The target is an RsbT co-antagonist protein RsbRD N-terminal domain-containing protein from Archangiaceae.

Target sequence: MGMLGHTDIQTTMGLSQLIERHRQEVIVRWKEMVRTLSDARHLSEESLENHVPDLLDWLVVRLRDRDAADVYGSQMLSRVHAFQRVGDDFDLVEVLAELAVLRDVLLGVWAEQPGEASPAEVIQLNRDLDDVVAVCTTEFARQILAKYGAPREATQAMGP

Starting nanobody, numbered sequentially rather than by an antibody scheme: EVQLVESGGGLVQPGGSLRLSCAASGRTDSIIIVGWFRQAPGKGRELVASIEVSTGNTYYPDSVEGRFTISRDNAKRMVYLQMNSLRAEDTAVYYCAALVPEDDGRLRLYWGQGTQVTVSS

Folding the sequences together gives this model.
């Protein structure tokens, strides 16, 4: 259970390995749920996925090795994804919903594998997901405000 | 296994223009996104342009929209950042960065060493 783990019972899989093993399932389940959003309904498979598979892969690297997953890569992916969703005519609620669905699918996969991955790893996953959500929604809001003429503050007014 | 080298920085007056170049070598066929970041003294790095290799789609934050243009030349393995209507606040070290899926499935962000852009009268 703890971070140092007791390995003598059976090989407990780390969260990154668990997600990697179920990667395709996570993506498929995420797409099925997101496809119910009105502006996602008619997107091609490529446009629907956009950078969510890349963000998932980045989260996996963050769980395994925080130094290998440069924070600027996550910021780049999150901002590019958010910008494309403006072009897909999503509203902010839909952007939040698709990211919440990703969290729900990941937690569901973990819950379906009792005894795997520690709660500490799950807490860390949720922290990394919160960062993705923060960057995506902040960028989305900035793009919407700039497009529709609301007060534009070039600062991080949409920050935490 | 991807190497990036920036060039084209320098000193320019407000309102002027510069074109930055990023030469890519190594396993460049694996790059999925190329971006330009900048870092002003005492600040973090800020993404100022990116281009998706597969689609050609570009991204710009509001601070540079309409003034900066990213483009690429596949034959020369080059990515360019055209910077017009430069302002004092554009003064920074500019970095080229490339996002690459590695053979082990990990995403990695490769960085150049940076080129200085200084906008002052």
């Amino acid at each position: 259970m703890g971070m140092l783990g007791h390995t003598d019972i059976q090989t407990t899989m780390g969260l990154s390995q668990l997600i990697e093993r179920h990667r395709q399932e996570v993506i498929v389940r995420w797409k099925e749920m997101v496809r119910t959003l009105s502006d996602a309904r008619h997107l091609s498979e490529e446009s629907l996925e956009n950078h969510v598979p890349d963000l998932l892969d980045w989260l996996v690297v963050r769980l395994r090795d925080r130094d290998a997953a440069d924070v600027y890569g996550s910021q780049m992916l999150s901002r590019v994804h958010a910008f494309q969703r403006v072009g897909d005519d999503f509203d902010l609620v839909e952007v939040l919903a698709e990211l919440a669905v990703l969290r729900d699918v990941l937690l569901g996969v973990w819950a379906e594998q009792p005894g795997e991955a520690s709660p500490a790893e799950v807490i860390q996953l949720n922290r990394d997901l919160d960062d993705v959500v923060a960057v995506c929604t902040t960028e989305f809001a900035r793009q919407i405000l700039a497009k529709y003429g609301a007060p534009r503050e070039a600062t991080q007014a949409m920050g935490p | 296994e991807v190497q990036l080298v920036e060039s084209g920085g320098g000193l320019v007056q407000p309102g002027g223009s510069l074109r930055l170049s990023c030469a890519a070598s190594g396993r460049t066929d694996s790059i999925i996104i190329v971006g330009w970041f900048r870092q002003a003294p005492g600040k973090g790095r800020e993404l100022v342009a990116s281009i998706e290799v597969s689609t050609g789609n570009t991204y710009y934050p509001d601070s540079v929209e309409g003034r900066f243009t990213i483009s690429r030349d596949n034959a020369k393995r080059m990515v360019y950042l055209q910077m017009n209507s430069l302002r004092a606040e554009d003064t920074a070290v500019y970095y080229c960065a490339a996002l690459v899926p590695e053979d082990d499935g990990r995403l990695r962000l490769y960085w150049g060493q940076g080129t200085q852009v200084t906008v002052s009268s």

All structures and outcomes here come from comparing computed predictions, not from measurements.

## Trial 1

The I33F/Y59M/L109V variant is predicted to engage the target far less strongly than the starting design. Originally, binder I33 in CDR1 rests against target H51 and M76, and binder L109 in CDR3 against target Y72. Binder Y59 in CDR2 lies along target R79, F83 and E139, hydrogen-bonding to E139. Methionine lacks both its ring and its hydroxyl, but the variant has no reliable placement, and the blame cannot be divided.

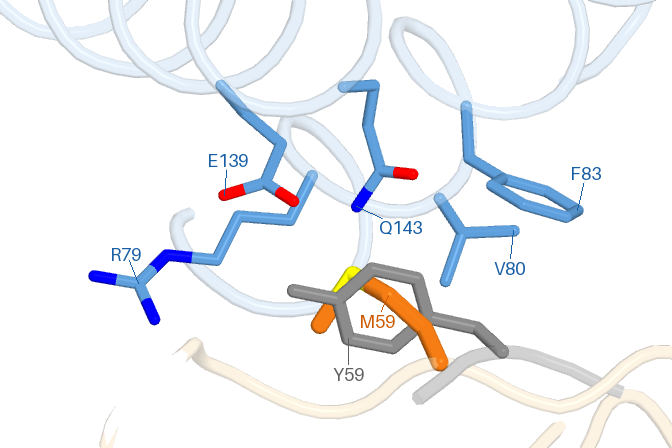
Y59M near target R79, F83 and E139, with the old side chain gray, the new one orange and target residues blue. Dashes in these pictures mark polar contacts in a single prediction; only those that persist from model to model count as bonds in the text.

## Trial 2

Variant G35Y/T58S/L99F behaves in the model as a severely compromised binder. Binder G35 in CDR1 and T58 in CDR2 only graze target M76 and F83, respectively, while binder L99 in CDR3 sits against target L77. The added rings may crowd the helix bearing M76 and L77, though no dependable arrangement emerges to confirm this.

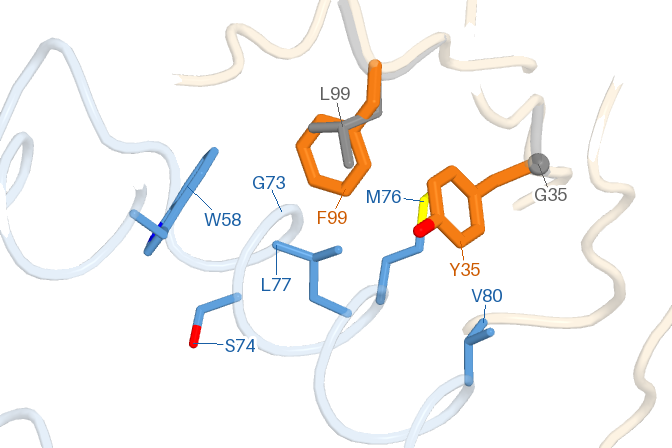
L99F and G35Y, overlaid on the earlier pose, near target W58, M76 and L77.

## Trial 3

Relative to the starting design, S50I makes the predicted interaction much weaker. Binder S50 in CDR2 just brushes target V80. Isoleucine might seem a good partner for valine, yet this substitution alone leaves the docking uncertain, suggesting little room for a branched side chain.

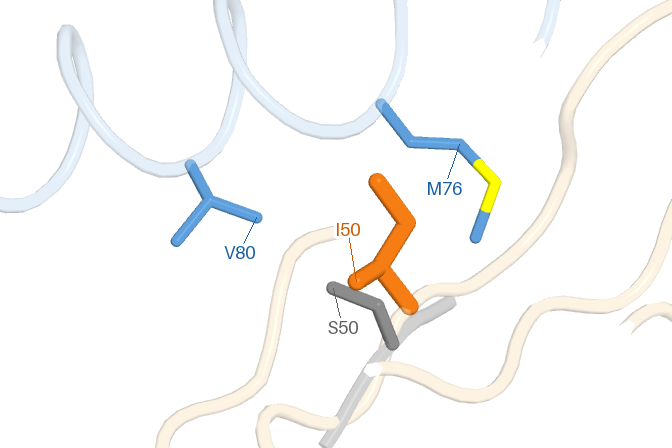
S50I beside target M76 and V80.

## Trial 4

T55F/R106W gives a nanobody expected to bind far more weakly than the starting design. Binder T55 in CDR2 has no consistent partner. Binder R106 in CDR3 leans on target V61 and R64, bringing like charges together. Tryptophan removes that repulsion, but any benefit is hidden in a variant that cannot be placed reliably.

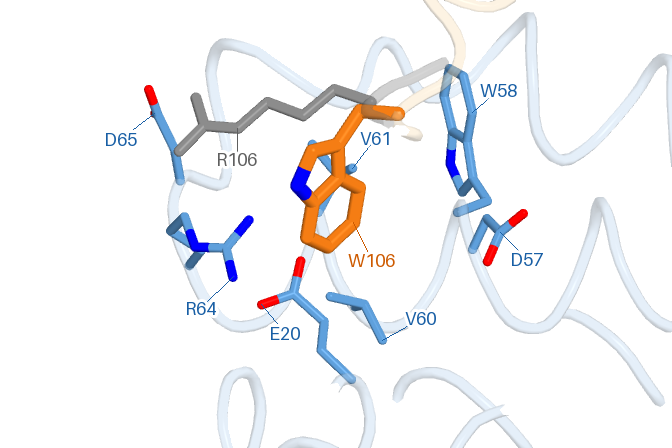
R106W, overlaid on the earlier pose, near target D57, V61 and R64.

## Trial 5

The computed effect of T58Y is strongly affinity-reducing. Binder T58 makes only glancing contact with target F83. Tyrosine could in principle stack on that ring, but the complex instead becomes poorly defined. The original contact does not explain so large a loss.

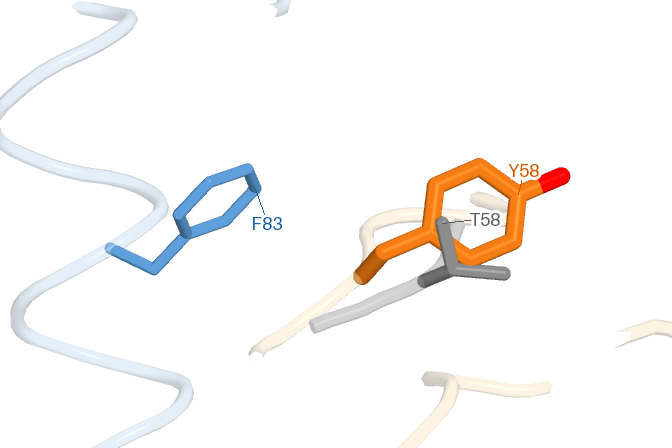
T58Y beside target F83.

## Trial 6

With I32L/L107A, the nanobody is predicted to bind much less strongly. Binder I32 in CDR1 skims target D54, while binder L107 in CDR3 nestles against target D54, D57 and W58. Alanine would leave much of that surface uncovered, a plausible cost, although it is not tested alone and the new contacts are unresolved.

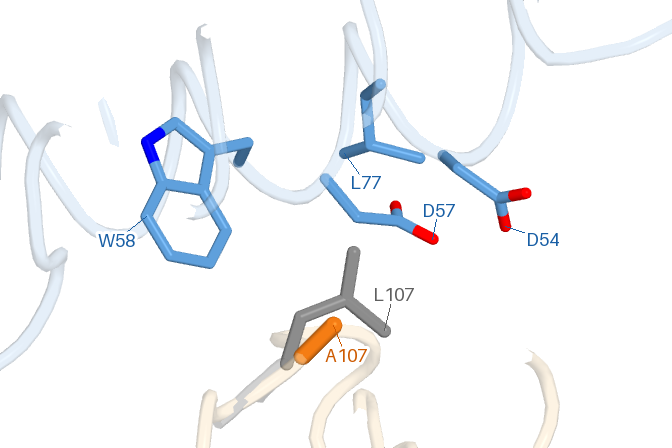
L107A, overlaid on the earlier pose, near target D54, D57 and W58.

## Trial 7

The L109F variant is modelled as engaging the target far less strongly than the starting design. Leucine at this binder position meets target Y72, and with phenylalanine no trustworthy binding mode appears. Since both are hydrophobic, size or shape is the likelier problem.

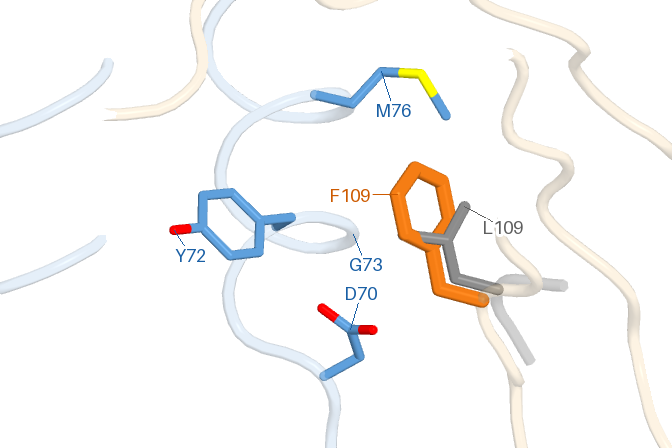
L109F near target D70, Y72 and M76.

## Trial 8

Variant L107W behaves as a compromised binder in the prediction, though the drop is milder than the earlier ones. Its placement is uncertain. The space that binder L107 fills beside target D54, D57 and W58 may not accommodate a broad, rigid indole.

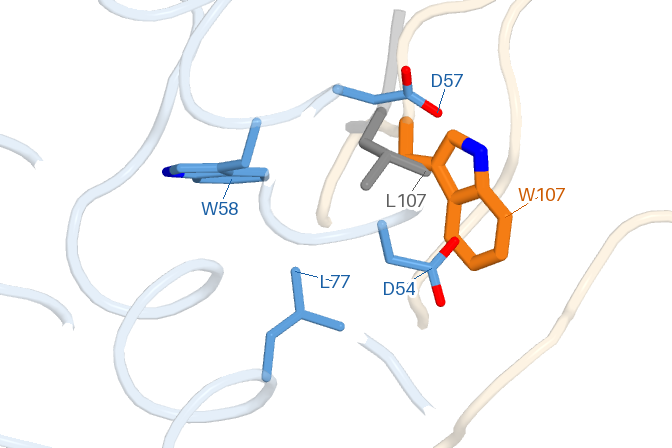
L107W, overlaid on the earlier pose, near target D54, W58 and L77.

## Trial 9

Compared with the starting design, I32F/T55I makes the computed interaction much weaker. Binder I32 hardly reaches target D54, and binder T55 has no lasting contact. Phenylalanine offers an aspartate no charge pairing, but such sparse contacts do not explain why the variant fails to settle on the target.

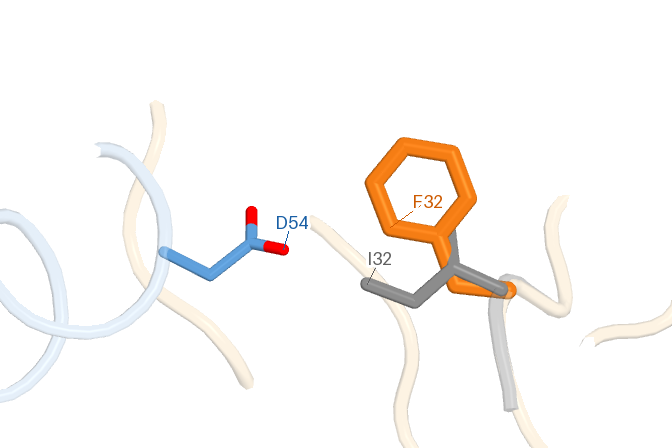
I32F, overlaid on the earlier pose, beside target D54.

## Trial 10

I32R/R106E/R108E yields a nanobody predicted to bind far more weakly than the starting design. On paper, binder R32 could pair with target D54, and binder E106 could turn repulsion from target R64 into attraction. Binder R108 in CDR3 has no regular partner to lose. However, no credible complex forms, so neither pairing can be judged. The new glutamates may be unwelcome near target D54 and D57.

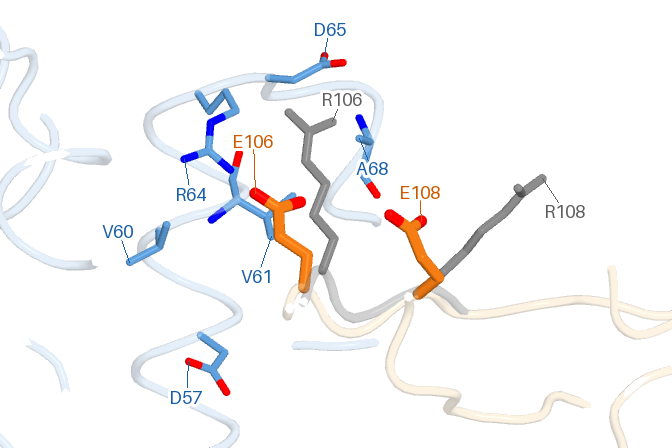
R106E and R108E, overlaid on the earlier pose, near target D57, R64 and A68.

## Trial 11

The predicted effect of G105S is affinity-enhancing. Binder G105 in CDR3 has no stable contact, whereas the serine hydroxyl hydrogen-bonds to target E20. Elsewhere, binder L47 gains contact with target R79, binder L99 with target M76, and binder L109 with target W58. The new bond, perhaps helped by a less flexible loop, appears to seat the nanobody more closely. This becomes the best design so far.

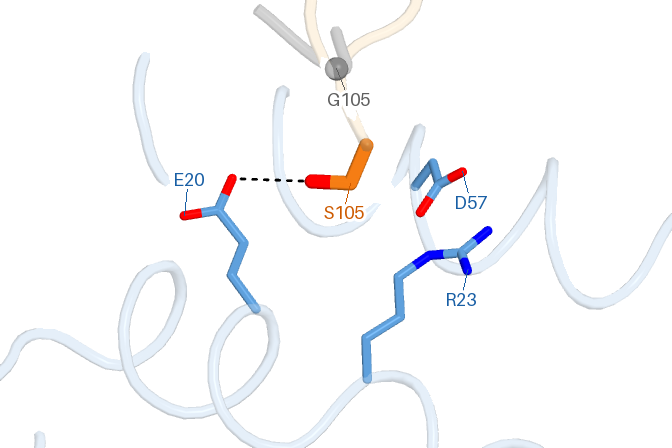
G105S near target E20, R23 and D57.

## Trial 12

Adding P101V/L107I is expected to make the nanobody bind more strongly than the best design so far. In CDR3, binder V101 lightly touches target D54, where proline had no steady partner. Binder I107 keeps leucine's contacts with target D54, D57 and W58, while binder L99 loses target M76. These small shifts do not clearly explain the gain, which may reflect loop shape. Both substitutions are carried forward.

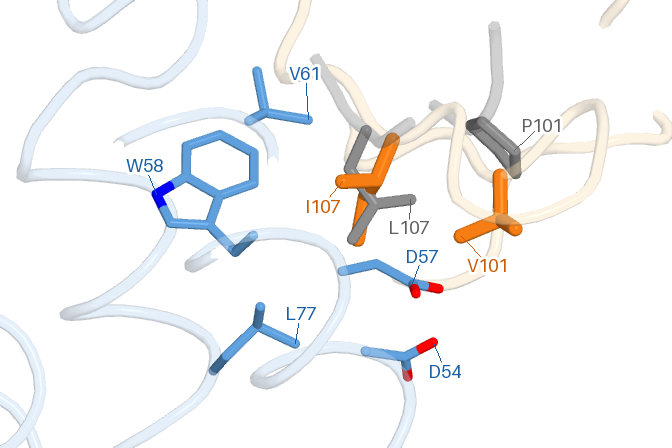
L107I and P101V near target D54, D57 and W58.

## Trial 13

The I32R/E52K/S105T variant is predicted to engage the target more strongly than the best design so far. Binder R32 forms a salt bridge with target D54, which isoleucine only skimmed. Binder S105, by now merely brushing target R23 and D57, gives way to a threonine that rests on target E20 and hydrogen-bonds to it.

In CDR2, binder K52 stays against target H51 but gives up glutamate's hydrogen bond to it and the contact with target V80. Binder W111 also loses its hydrogen bond to target D70. The new pairings with acidic residues plausibly outweigh these losses, though no substitution is isolated. I32R also appeared in trial 10, so its company evidently matters. All three are kept.

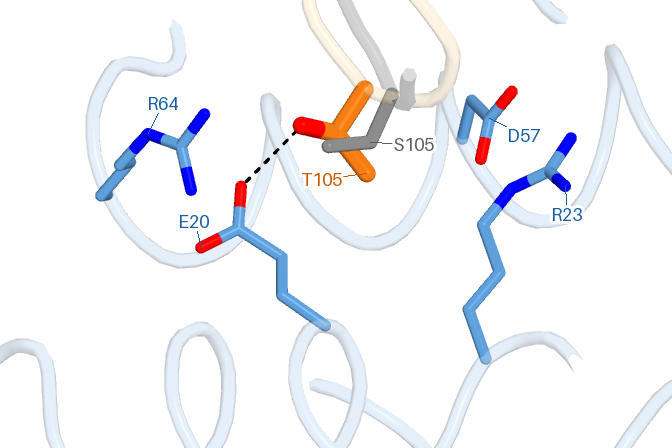
S105T near target E20, R23 and D57.

## Trial 14

Variant R32N/L109I is modelled as a badly compromised binder next to the best design so far. Binder N32 hydrogen-bonds to target D54 but cannot form a salt bridge. Binder I109 retains target W58 while losing leucine's contacts with Y72 and M76. Binder L99 shifts from target W58 to M76, and binder R45 gains a backbone hydrogen bond to target Y72, apparently without compensating. Either substitution could be responsible.

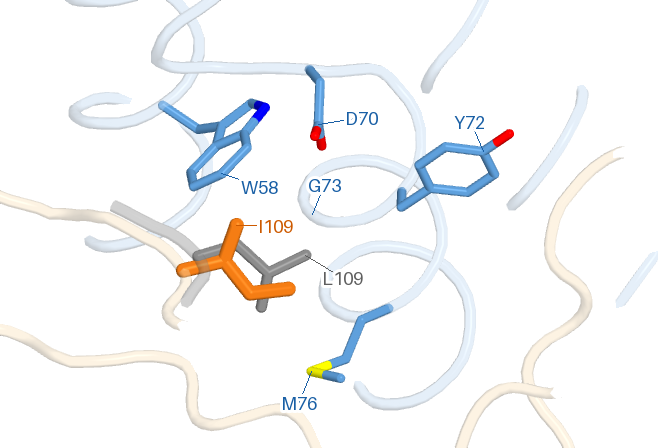
L109I near target W58, Y72 and M76.

## Trial 15

Relative to the best design so far, R32Y/T105R makes the predicted interaction much weaker. Binder Y32 lies against target H51 and D54 and hydrogen-bonds to D54, but the salt bridge is gone. Binder R105 loses threonine's bond to target E20 and sits against the like-charged target R23, while binder R106 again approaches target R64. Poorer charge matching seems to outweigh new hydrogen bonds from binder R45 and W111 to target Y72 and D70.

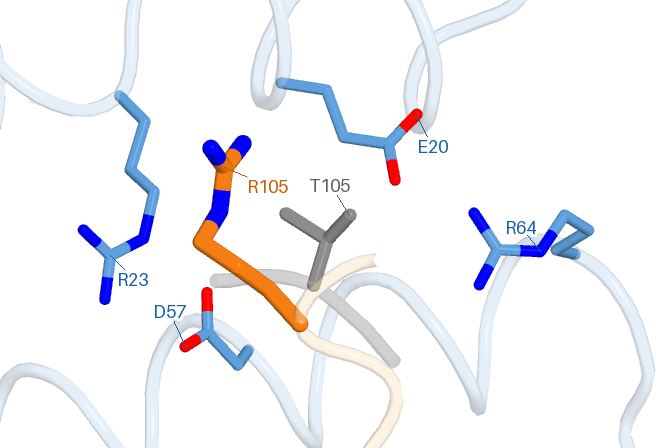
T105R near target E20, R23 and R64.

## Trial 16

R32W produces a nanobody computed to bind far more weakly than the best design so far. A bulky, neutral ring replaces the binder arginine that pairs with target D54, and the docking becomes unreliable. This lone substitution supports the value of arginine here, although lost charge and added bulk cannot be separated.

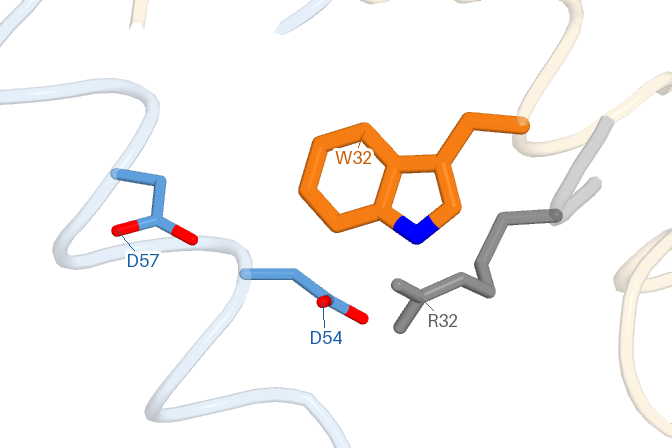
R32W near target D54 and D57.

## Trial 17

In the prediction, N57G/R108N/L109Y is strongly affinity-reducing. Glycine removes the CDR2 side chain with which binder N57 hydrogen-bonds to target Q84. Binder R108 only grazes target W58 and A68, whereas binder L109 fits among target W58, Y72 and M76. The variant has no well-defined position, and its tyrosine may repeat the difficulty seen with L109F.

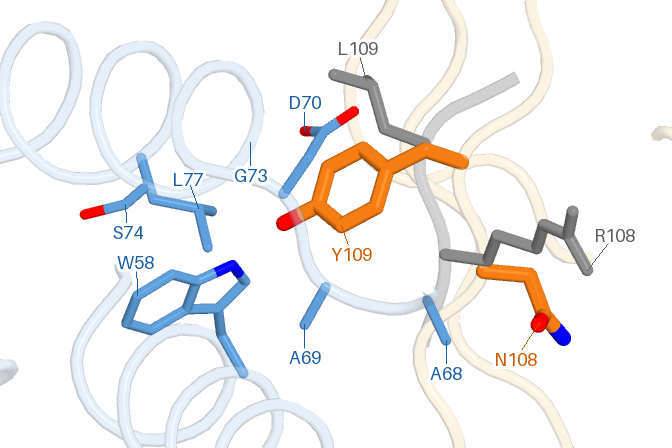
L109Y and R108N, near target W58, A68 and D70.

## Trial 18

With K52N/I107P/R108E, the nanobody is expected to bind less strongly than the best design so far. Binder N52 gains a hydrogen bond to target H51. Binder P107 keeps target D57 and W58 but trades D54 for V61, and binder E108 just brushes target W58. Binder L109 loses target M76, while binder L99 picks up target D54 and binder R45 makes a backbone hydrogen bond to target Y72. Proline may reshape CDR3 unfavorably, but its share is unknown.

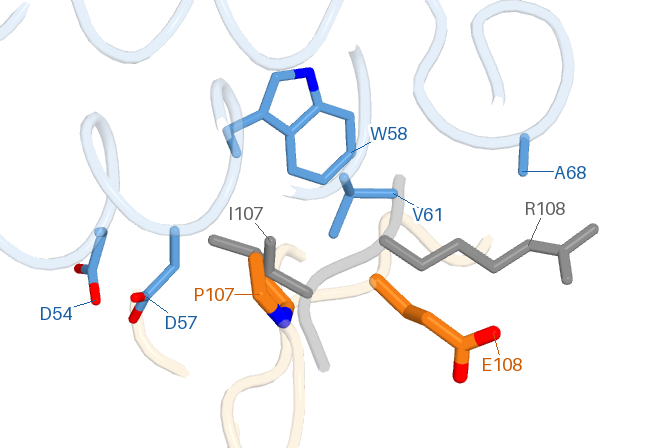
I107P and R108E near target D57, W58 and V61.

## What the predictions favor

The best design overall comes from trial 13. It carries I32R/E52K/P101V/G105T/L107I and is predicted to bind far better than the starting nanobody, with a confidently modelled interface.

Final sequence: EVQLVESGGGLVQPGGSLRLSCAASGRTDSIRIVGWFRQAPGKGRELVASIKVSTGNTYYPDSVEGRFTISRDNAKRMVYLQMNSLRAEDTAVYYCAALVVEDDTRIRLYWGQGTQVTVSS

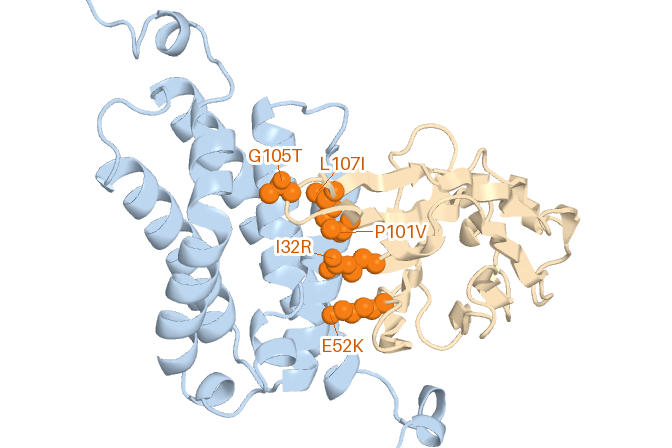
The final complex, with the target pale blue, the binder pale orange and the side chains that differ from the start as orange spheres.

The predictions favor a closely fitted hydrophobic center. Target W58, Y72, M76 and L77 are covered by binder I33, L99, I107 and L109, together with framework F37, R45, L47 and W111. Medium aliphatic side chains suit the CDR3 positions, with leucine at 109 and isoleucine or leucine at 107. Binder Y59 supplies a ring against target R79, V80 and F83 and a hydrogen bond to target E139.

Around this center, the models favor matched polar partners: binder R32 for target D54, a small hydroxyl side chain at binder 105 for target E20, and binder D104 in a salt bridge with target R23. Binder K52 rests on target H51, N57 hydrogen-bonds to target Q84, and Y60 makes a backbone hydrogen bond to target Q143.

The predictions argue against added bulk. Isoleucine at binder 50 and aromatics at 32, 58, 107 or 109 each lower predicted binding on their own. With less certainty, they also discourage a positive charge facing target R23, or trading the D54 salt bridge for a neutral hydrogen bond.